Scientist: The surface this nanobody covers is a patch of helices, a loop and neighbouring strands on a NIPSNAP protein from Alphaproteobacteria, possibly one domain of it.

The target sequence is: MSGYVYLAHLSIPRDMEDAFNALYDSGYVPNLLQVPGVRACRRFKLEWSDSEMPEYLAFYEVDSPDVPKSAAWKEASVRCGWAEKIRPHLTTRRHGLFRELSQAESEAASAIPPGT

The starting nanobody, numbered sequentially along its chain, is: QVQLVESGGGLVQAGGSLRLSCAVSGRLSSGYSDGWFRQAPGKEREFVATIRSSDGSTLYADSVKGRFTISRDTAKNMVFLQMNSLKIEDTALYYCAVKQWYRIRGTGSWLAIYYWGQGTQVTVSS

Folding the sequences together gives this model.
Amino acid sequence: MSGYVYLAHLSIPRDMEDAFNALYDSGYVPNLLQVPGVRACRRFKLEWSDSEMPEYLAFYEVDSPDVPKSAAWKEASVRCGWAEKIRPHLTTRRHGLFRELSQAESEAASAIPPGT
Amino acid sequence: QVQLVESGGGLVQAGGSLRLSCAVSGRLSSGYSDGWFRQAPGKEREFVATIRSSDGSTLYADSVKGRFTISRDTAKNMVFLQMNSLKIEDTALYYCAVKQWYRIRGTGSWLAIYYWGQGTQVTVSS
């Protein structure tokens, strides 16, 4: 059974970070957790990188690739004022939907031929 | 431990109405939503409606908007689904559900857990 994750890589000017994190944690994430098929959200701040990388990562575990595109997601995502208060200040916005590789896919990519 | 008991299902003619009820016990005091899902034979379980504990905000599947209304009586721990203008394609086993979410302490992470009832059958005939 494959899992799916939806990632948001975001950057915002330093003087907006407190407002960004406060609204994310108090409004945006709790609203999205109501959406059918959202199982978890984890948020991270960059500690180091070997190249340019957005400073904030949001990581949603979802039941299908369609969850972030659903009407329910769109309705929930606008209720906290994110589009008005935060989104205009974001300097990087990158999103992606990833499917967890199956055991068969992972084993085929790294398989070692039988010894005999 | 969350317990959910649905009632109110039955046989109804197309264009008719039914009201489903769900008695809910054992959920945490905050950070949850109550809802309804359904499963027709040979199909995956699908979302119907949800109502959030904190502010009563609702979400509906597109297929039921304007016809179904979710509501609650918080004093009696009851959740309801008013189903109007029923169609043959609404025939399904209807499940009451509670989605409980919580923040893992000391982190920016959230988890959600579903709890399910046994289901109540709605059959819409022509």
């Amino acid at each position: 059974m494959s899992g799916y994750v939806y990632l948001a890589h975001l950057s915002i000017p330093r003087d907006m970070e407190d407002a960004f994190n406060a609204l994310y944690d108090s409004g945006y994430v709790p609203n999205l957790l109501q959406v059918p098929g959202v199982r978890a959200c984890r948020r991270f701040k960059l500690e180091w990188s070997d190249s340019e990388m957005p400073e904030y990562l949001a990581f949603y575990e979802v039941d299908s690739p369609d969850v972030p595109k659903s009407a329910a997601w769109k309705e929930a995502s606008v209720r906290c004022g994110w589009a008005e208060k935060i989104r205009p200040h974001l300097t990087t916005r990158r999103h992606g939907l990833f499917r967890e590789l199956s055991q068969a896919e992972s084993e085929a990519a790294s398989a070692i031929p039988p010894g005999t | 431990q969350v317990q959910l008991v649905e009632s109110g299902g039955g046989l109804v003619q197309a264009g008719g109405s039914l009201r489903l009820s769900c008695a809910v016990s054992g959920r945490l005091s905050s950070g949850y939503s109550d809802g309804w899902f359904r499963q027709a034979p040979g199909k995956e379980r699908e979302f119907v409606a949800t109502i959030r504990s904190s502010d009563g905000s609702t979400l509906y599947a597109d297929s039921v908007k304007g016809r179904f209304t979710i509501s609650r009586d918080t004093a009696k721990n009851m959740v309801f689904l008013q189903m109007n203008s029923l169609k043959i394609e609404d025939t399904a086993l209807y499940y009451c559900a509670v989605k409980q979410w919580y923040r893992i302490r000391g982190t920016g992470s959230w988890l959600a857990i579903y709890y399910w009832g046994q289901g109540t059958q709605v059959t819409v005939s022509s």

How do they meet?

Colleague: The binder's CDR2 lies against the target's helices around Gln34 and Arg79, while CDR3 reaches the loop and the strand at Arg39 to Arg42. Every structure here is modelled, and every verdict on binding is a prediction drawn from that model, not a measurement.

Scientist: Each mutant builds on the best design so far and is compared with it. Is R52K predicted to be deleterious to binding?

Colleague: No, it is predicted to help, and it carries forward. In CDR2, Arg52 hydrogen-bonds to the target's Asn31 and rests against Pro30 and Gln34. Lysine gives up only Pro30. Its slimmer tip may fit better, though the contacts don't show why.

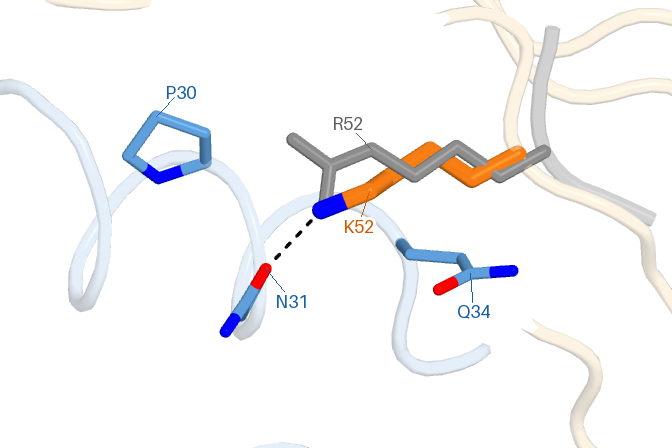
R52K beside target Pro30, Asn31 and Gln34, with the old side chain gray, the new one orange and target residues blue. Each close-up shows one of several predicted models, with close polar atoms joined by dashes; the text counts only contacts that most of the models share.

Scientist: Suppose I say L59R would impair predicted recognition of the target. True?

Colleague: True, and severely. Leu59 in CDR2 nestles among the target's Gln34, Val35, Ala72, Glu75 and Ala76. With arginine, no reliable binding pose emerges. A long, charged side chain probably suits this partly hydrophobic spot poorly, even with Glu75 nearby.

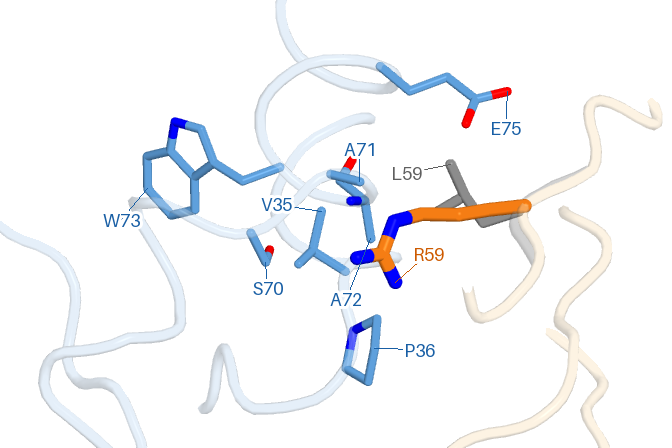
L59R overlaid on the earlier design's pose, near target Val35, Ala72 and Glu75.

Scientist: Tell me what L28T, S33A and S109T together do to predicted affinity.

Colleague: They raise it greatly in the model, and all three stay. In CDR1, position 28 has no stable contact and position 33 only grazes the target's Gln34, before and after. In CDR3, Thr109 keeps serine's hydrogen bond and packing with target Arg42. The binder's Trp110 gains packing against target Asp25, Cys41 and Arg43. Branched threonine may steady the loop, but no single mutation can take the credit.

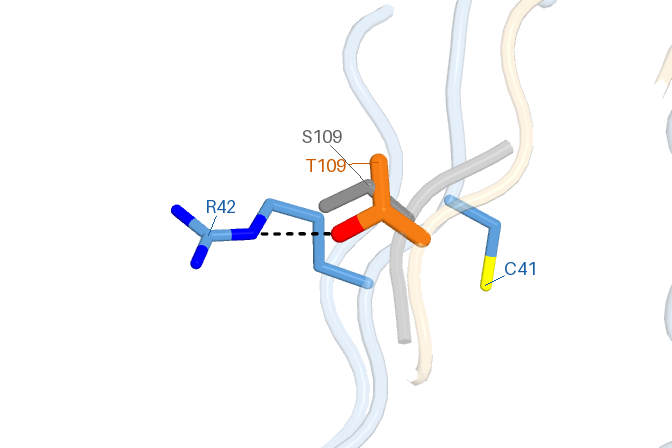
S109T beside target Cys41 and Arg42.

Scientist: Is T58Y expected to harm binding?

Colleague: Yes, it is predicted to be harmful. This CDR2 position hydrogen-bonds to the target's Arg79 through its backbone, with either residue. The ring adds no contact, and the contacts leave the decline unexplained.

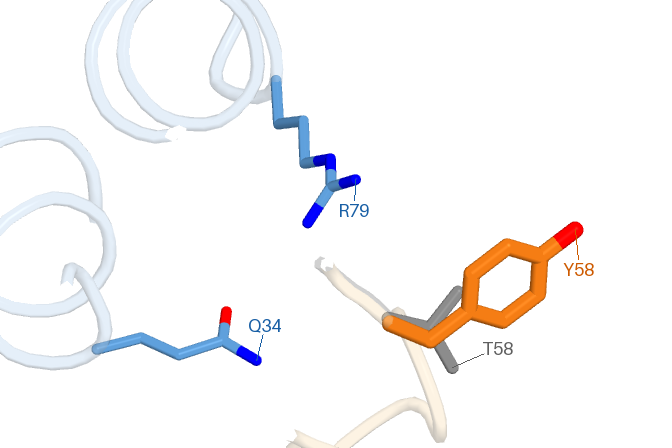
T58Y with target Gln34 and Arg79.

Scientist: S57T would impair recognition in the model. True?

Colleague: True, predicted recognition suffers. Ser57 in CDR2 makes a backbone hydrogen bond to the target's Gln34, and both packs against and hydrogen-bonds to Arg79. Threonine loses the bond to Arg79, perhaps because its extra methyl group shifts the hydroxyl.

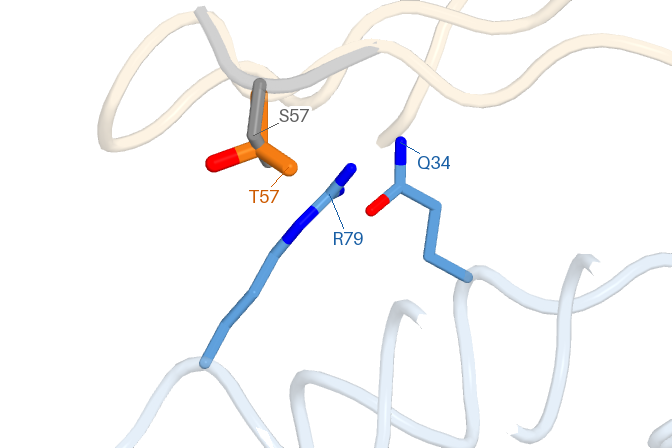
S57T with target Gln34 and Arg79.

Scientist: What do T50V, S57V and L59H do to computed affinity?

Colleague: They lower the prediction sharply. In CDR2, Thr50 packs against the target's Gln34, whereas valine meets Pro36. Val57 loses serine's hydrogen bonds and only brushes target Arg79. His59 gains a hydrogen bond to target Glu75 but leaves Gln34 and Val35. The binder's Lys52 also loses target Asn31, and framework Lys65 its salt bridge with Glu75. Together they seem to loosen CDR2's hold.

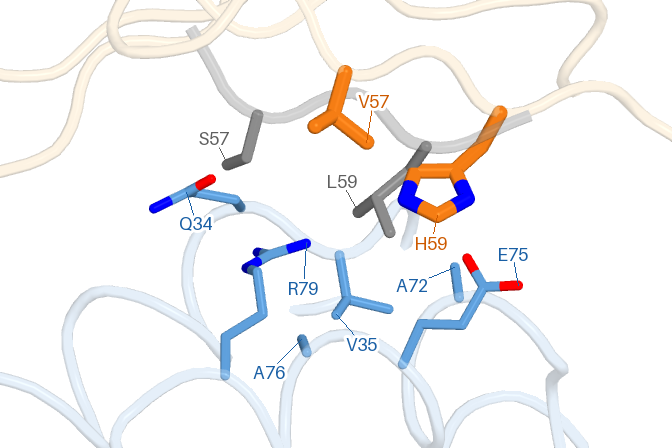
L59H and S57V among target Gln34, Val35, Ala72, Glu75 and Arg79.

Scientist: Are S57W, G108L and Y114V predicted to be deleterious?

Colleague: Yes, predicted binding weakens. Trp57 spreads over the target's Gln34, Glu75, Ala76 and Arg79 but lacks serine's bond to Arg79. In CDR3, Leu108 keeps glycine's backbone bond to target Arg43 and adds packing there and on Asp25, while Val114 loses tyrosine's faint touch on the target loop. Binder Asp55 gains a salt bridge to Arg79, but Arg103 loses its own to Asp25, and Thr58 its bond to Arg79. The added bulk may displace more useful contacts.

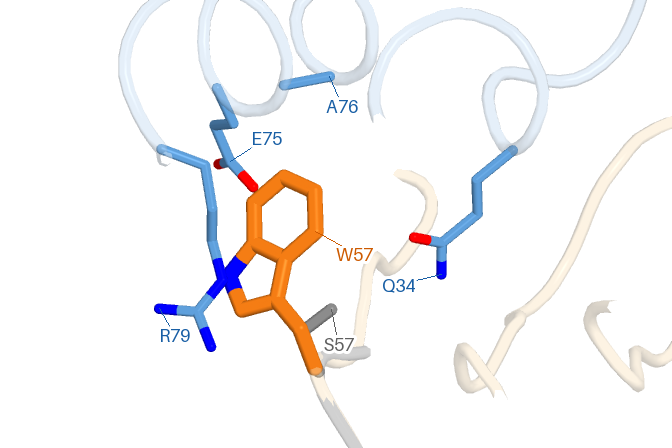
S57W against target Gln34, Glu75, Ala76 and Arg79.

Scientist: My claim is that K52Y would impair predicted recognition. Is that true?

Colleague: It is, by a wide margin. Tyrosine still packs against the target's Gln34 but lacks lysine's hydrogen bond to Asn31. The binder's Thr50, Ser57 and Leu59 all lose contacts with Gln34, suggesting that the rigid ring unsettles its neighbours.

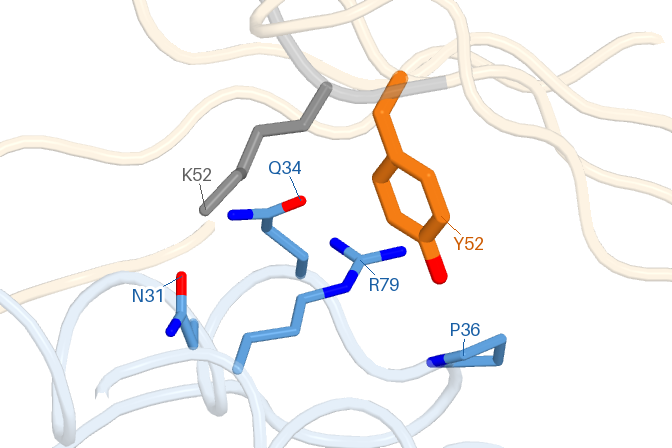
K52Y with target Asn31, Gln34, Pro36 and Arg79.

Scientist: Tell me how L59V, W101Y and W110I affect predicted affinity.

Colleague: It falls steeply, and the model finds no convincing pose. Leu59 normally covers the target's Val35 and Ala72. In CDR3, Trp101 covers target Leu33 and Gln34, and Trp110 spans Val29, Leu33 and their surroundings. All three replacements are smaller, so lost hydrophobic packing is plausible, but the blame can't be divided.

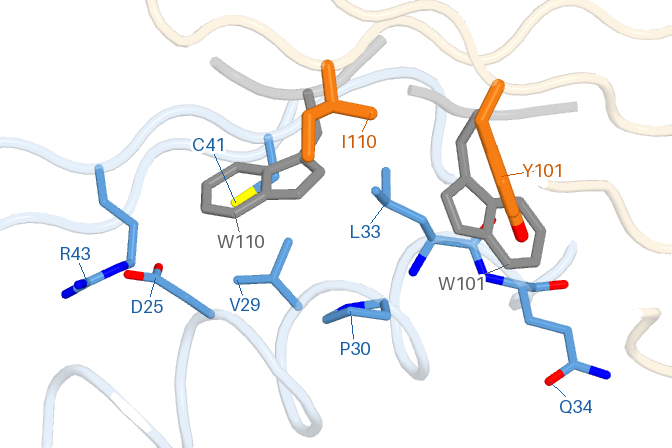
W110I and W101Y near target Val29, Leu33, Gln34 and Cys41.

Scientist: Does the model find T50R deleterious to binding?

Colleague: Yes, strongly so in the prediction. Threonine sits against the target's Gln34, which arginine hardly reaches. Binder Lys52 trades its bond with target Asn31 for one with Gln34 and nears the like-charged Arg79, while Ser57 loses its Gln34 bond. There seems to be too little room for a long side chain.

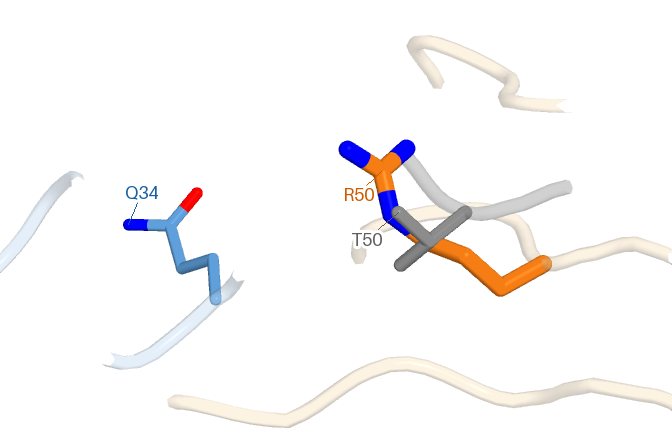
T50R beside target Gln34.

Scientist: T50W, L111Y and Y114F would impair modelled recognition. True?

Colleague: True, the predicted loss is large. Trp50 swaps threonine's packing on the target's Gln34 for a bond to its backbone and packing on Pro36. In CDR3, positions 111 and 114 only skim the target, before and after. Binder Ser54 and Asp55 gain polar contacts, but Lys52 loses target Asn31 and Ser57 its Gln34 bond. That echoes T50R and suggests crowding at position 50, though this mutant doesn't isolate it.

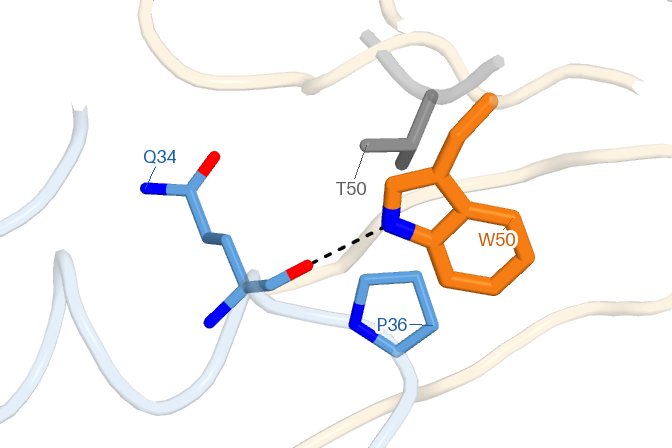
T50W with target Gln34 and Pro36.

Scientist: What happens to predicted affinity with K52L, T109S and A112S?

Colleague: It drops a long way. Leu52 touches the target's Asn31 but cannot hydrogen-bond to it as lysine does. Ser109 keeps the contacts with target Arg42. In CDR3, Ser112 keeps the backbone pairing with target Arg39 and trades alanine's packing for another hydrogen bond. Binder Trp110 also slips off target Arg43. The missing Asn31 bond is a suspect, as in K52Y, but not a proven cause.

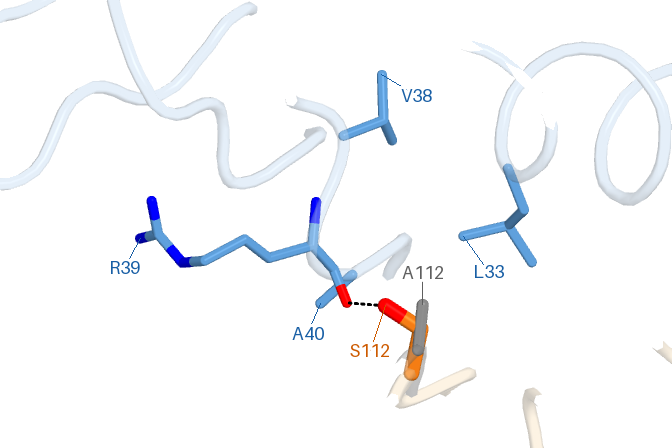
A112S with target Leu33, Val38, Arg39 and Ala40.

Scientist: Would S57R, T109S and L111H be expected to hurt binding?

Colleague: Yes, the prediction worsens. Arg57 replaces serine's hydrogen bond to the target's Arg79 with a nearby like charge. Ser109 loses the bond to target Arg42, and His111, like leucine, scarcely contacts the strand. Binder Gly108 loses its backbone bond to target Arg43, and Trp110 its packing on Asp25 and Cys41. Repulsion and a looser CDR3 could both contribute.

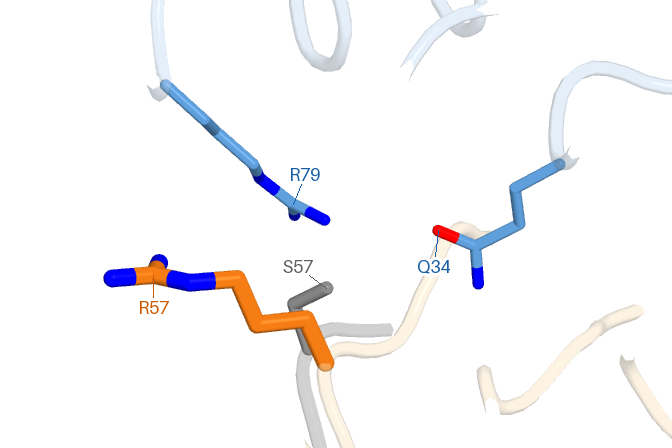
S57R with target Gln34 and Arg79.

Scientist: K99R would impair predicted recognition. True or not?

Colleague: True, and heavily. Lys99 in CDR3 donates hydrogen bonds to the target's backbone at Leu33, Val35 and Val38. Arginine keeps these and adds Gln34, yet binder Ser57 loses its Gln34 bond and Arg79 packing, and Leu59 leaves target Val35. The broader tip probably nudges CDR2 out of place.

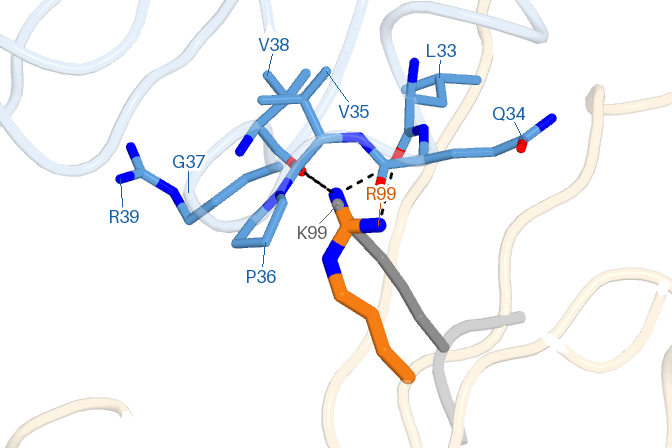
K99R beside the target stretch from Leu33 to Arg39.

Scientist: Tell me what I51S does to expected affinity.

Colleague: The prediction is essentially unchanged, so Ile51 stays. Either side chain at this CDR2 position only grazes the target's Gln34, so there seems little to gain or lose.

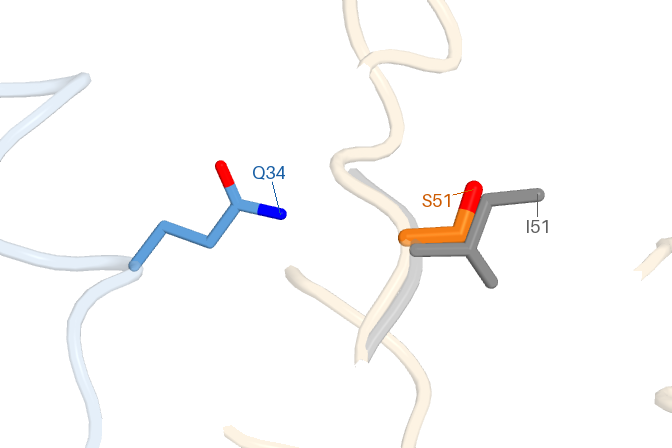
I51S near target Gln34.

Scientist: Is L111R deleterious to binding in the model?

Colleague: No, it is predicted to be advantageous, and it is kept. Leu111 only brushes the target's Arg39 and Ala40, whereas arginine reaches Glu61 and forms a salt bridge. That likely outweighs the packing that binder Ala112 loses on Arg39. Tyrosine and histidine made no such link in their combined mutants.

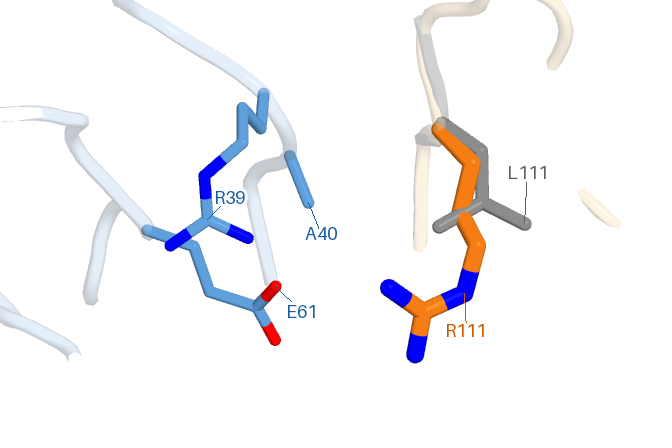
L111R with target Arg39, Ala40 and Glu61.

Scientist: Suppose W110Y would impair predicted recognition. Does that hold?

Colleague: It holds, predicted recognition declines. Tyrosine keeps tryptophan's packing on the target's Val29 and Leu33 and the backbone bond to Cys41, but no longer packs against Asp25, Cys41 or Arg43. Binder Arg103 also loses its salt bridge to Asp25. The smaller ring apparently covers too little of the patch.

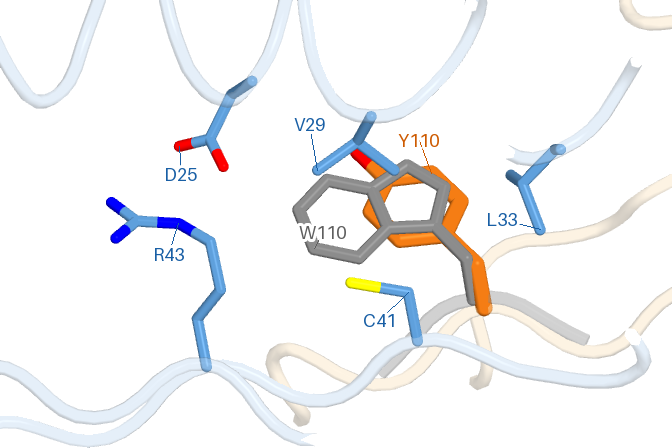
W110Y among target Asp25, Val29, Leu33, Cys41 and Arg43.

Scientist: What does K99E do to computed affinity?

Colleague: It lowers the prediction drastically, leaving no trustworthy pose. Glutamate cannot donate lysine's hydrogen bonds, and its negative charge would presumably repel the target's backbone carbonyls at Leu33, Val35 and Val38.

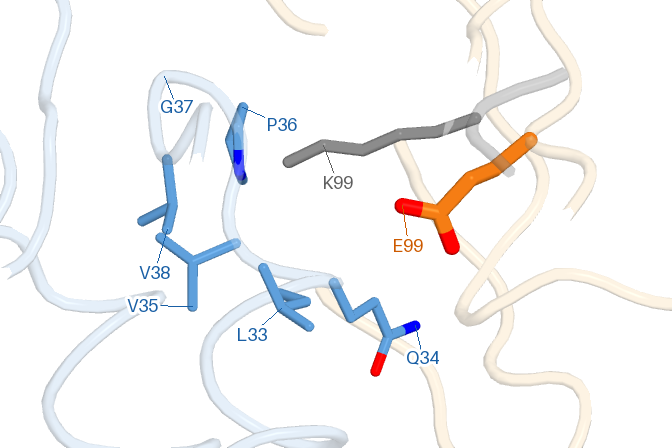
K99E overlaid on the earlier design's pose, beside target Leu33 through Val38.

Scientist: Which design is best overall?

Colleague: The one carrying L28T, S33A, R52K, S109T and L111R. It is predicted to bind far better than the starting nanobody, with a confidently modelled interface.

Its sequence is: QVQLVESGGGLVQAGGSLRLSCAVSGRTSSGYADGWFRQAPGKEREFVATIKSSDGSTLYADSVKGRFTISRDTAKNMVFLQMNSLKIEDTALYYCAVKQWYRIRGTGTWRAIYYWGQGTQVTVSS

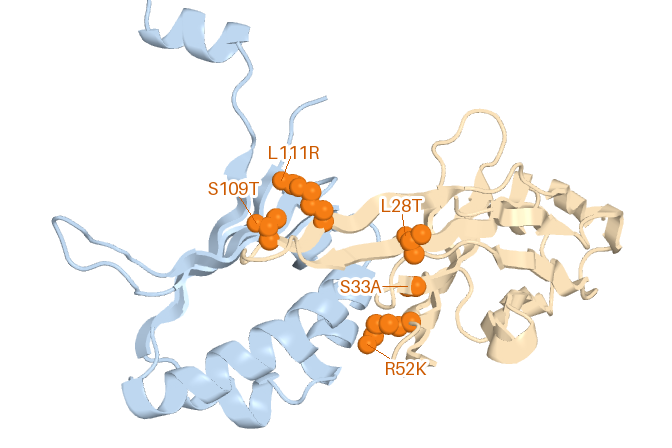
The whole final complex, with the target pale blue, the binder pale orange and side chains that differ from the start as orange spheres.

Scientist: So what does this target want from a binder?

Colleague: In CDR3, the predictions favor lysine at 99 to bond with the target's loop backbone, a broad tryptophan at 110 over Val29 and Leu33, and arginine at 111 to reach Glu61. Backbone bonds from binder positions 108, 110 and 112 hold the target strand. The favored design also has Thr109, Trp101 and salt bridges from Arg103 and Lys65, although none is tested alone.

In CDR2, they favor a close fit around the target's Gln34: compact threonine at 50, lysine at 52 to bond with Asn31, small serine at 57 beside Thr58, and hydrophobic leucine at 59. They disfavor bulk at 50, 52 or 57, arginine at 59, a smaller ring at 110, and a broader or oppositely charged side chain at 99. New contacts look most useful when they leave this network in place.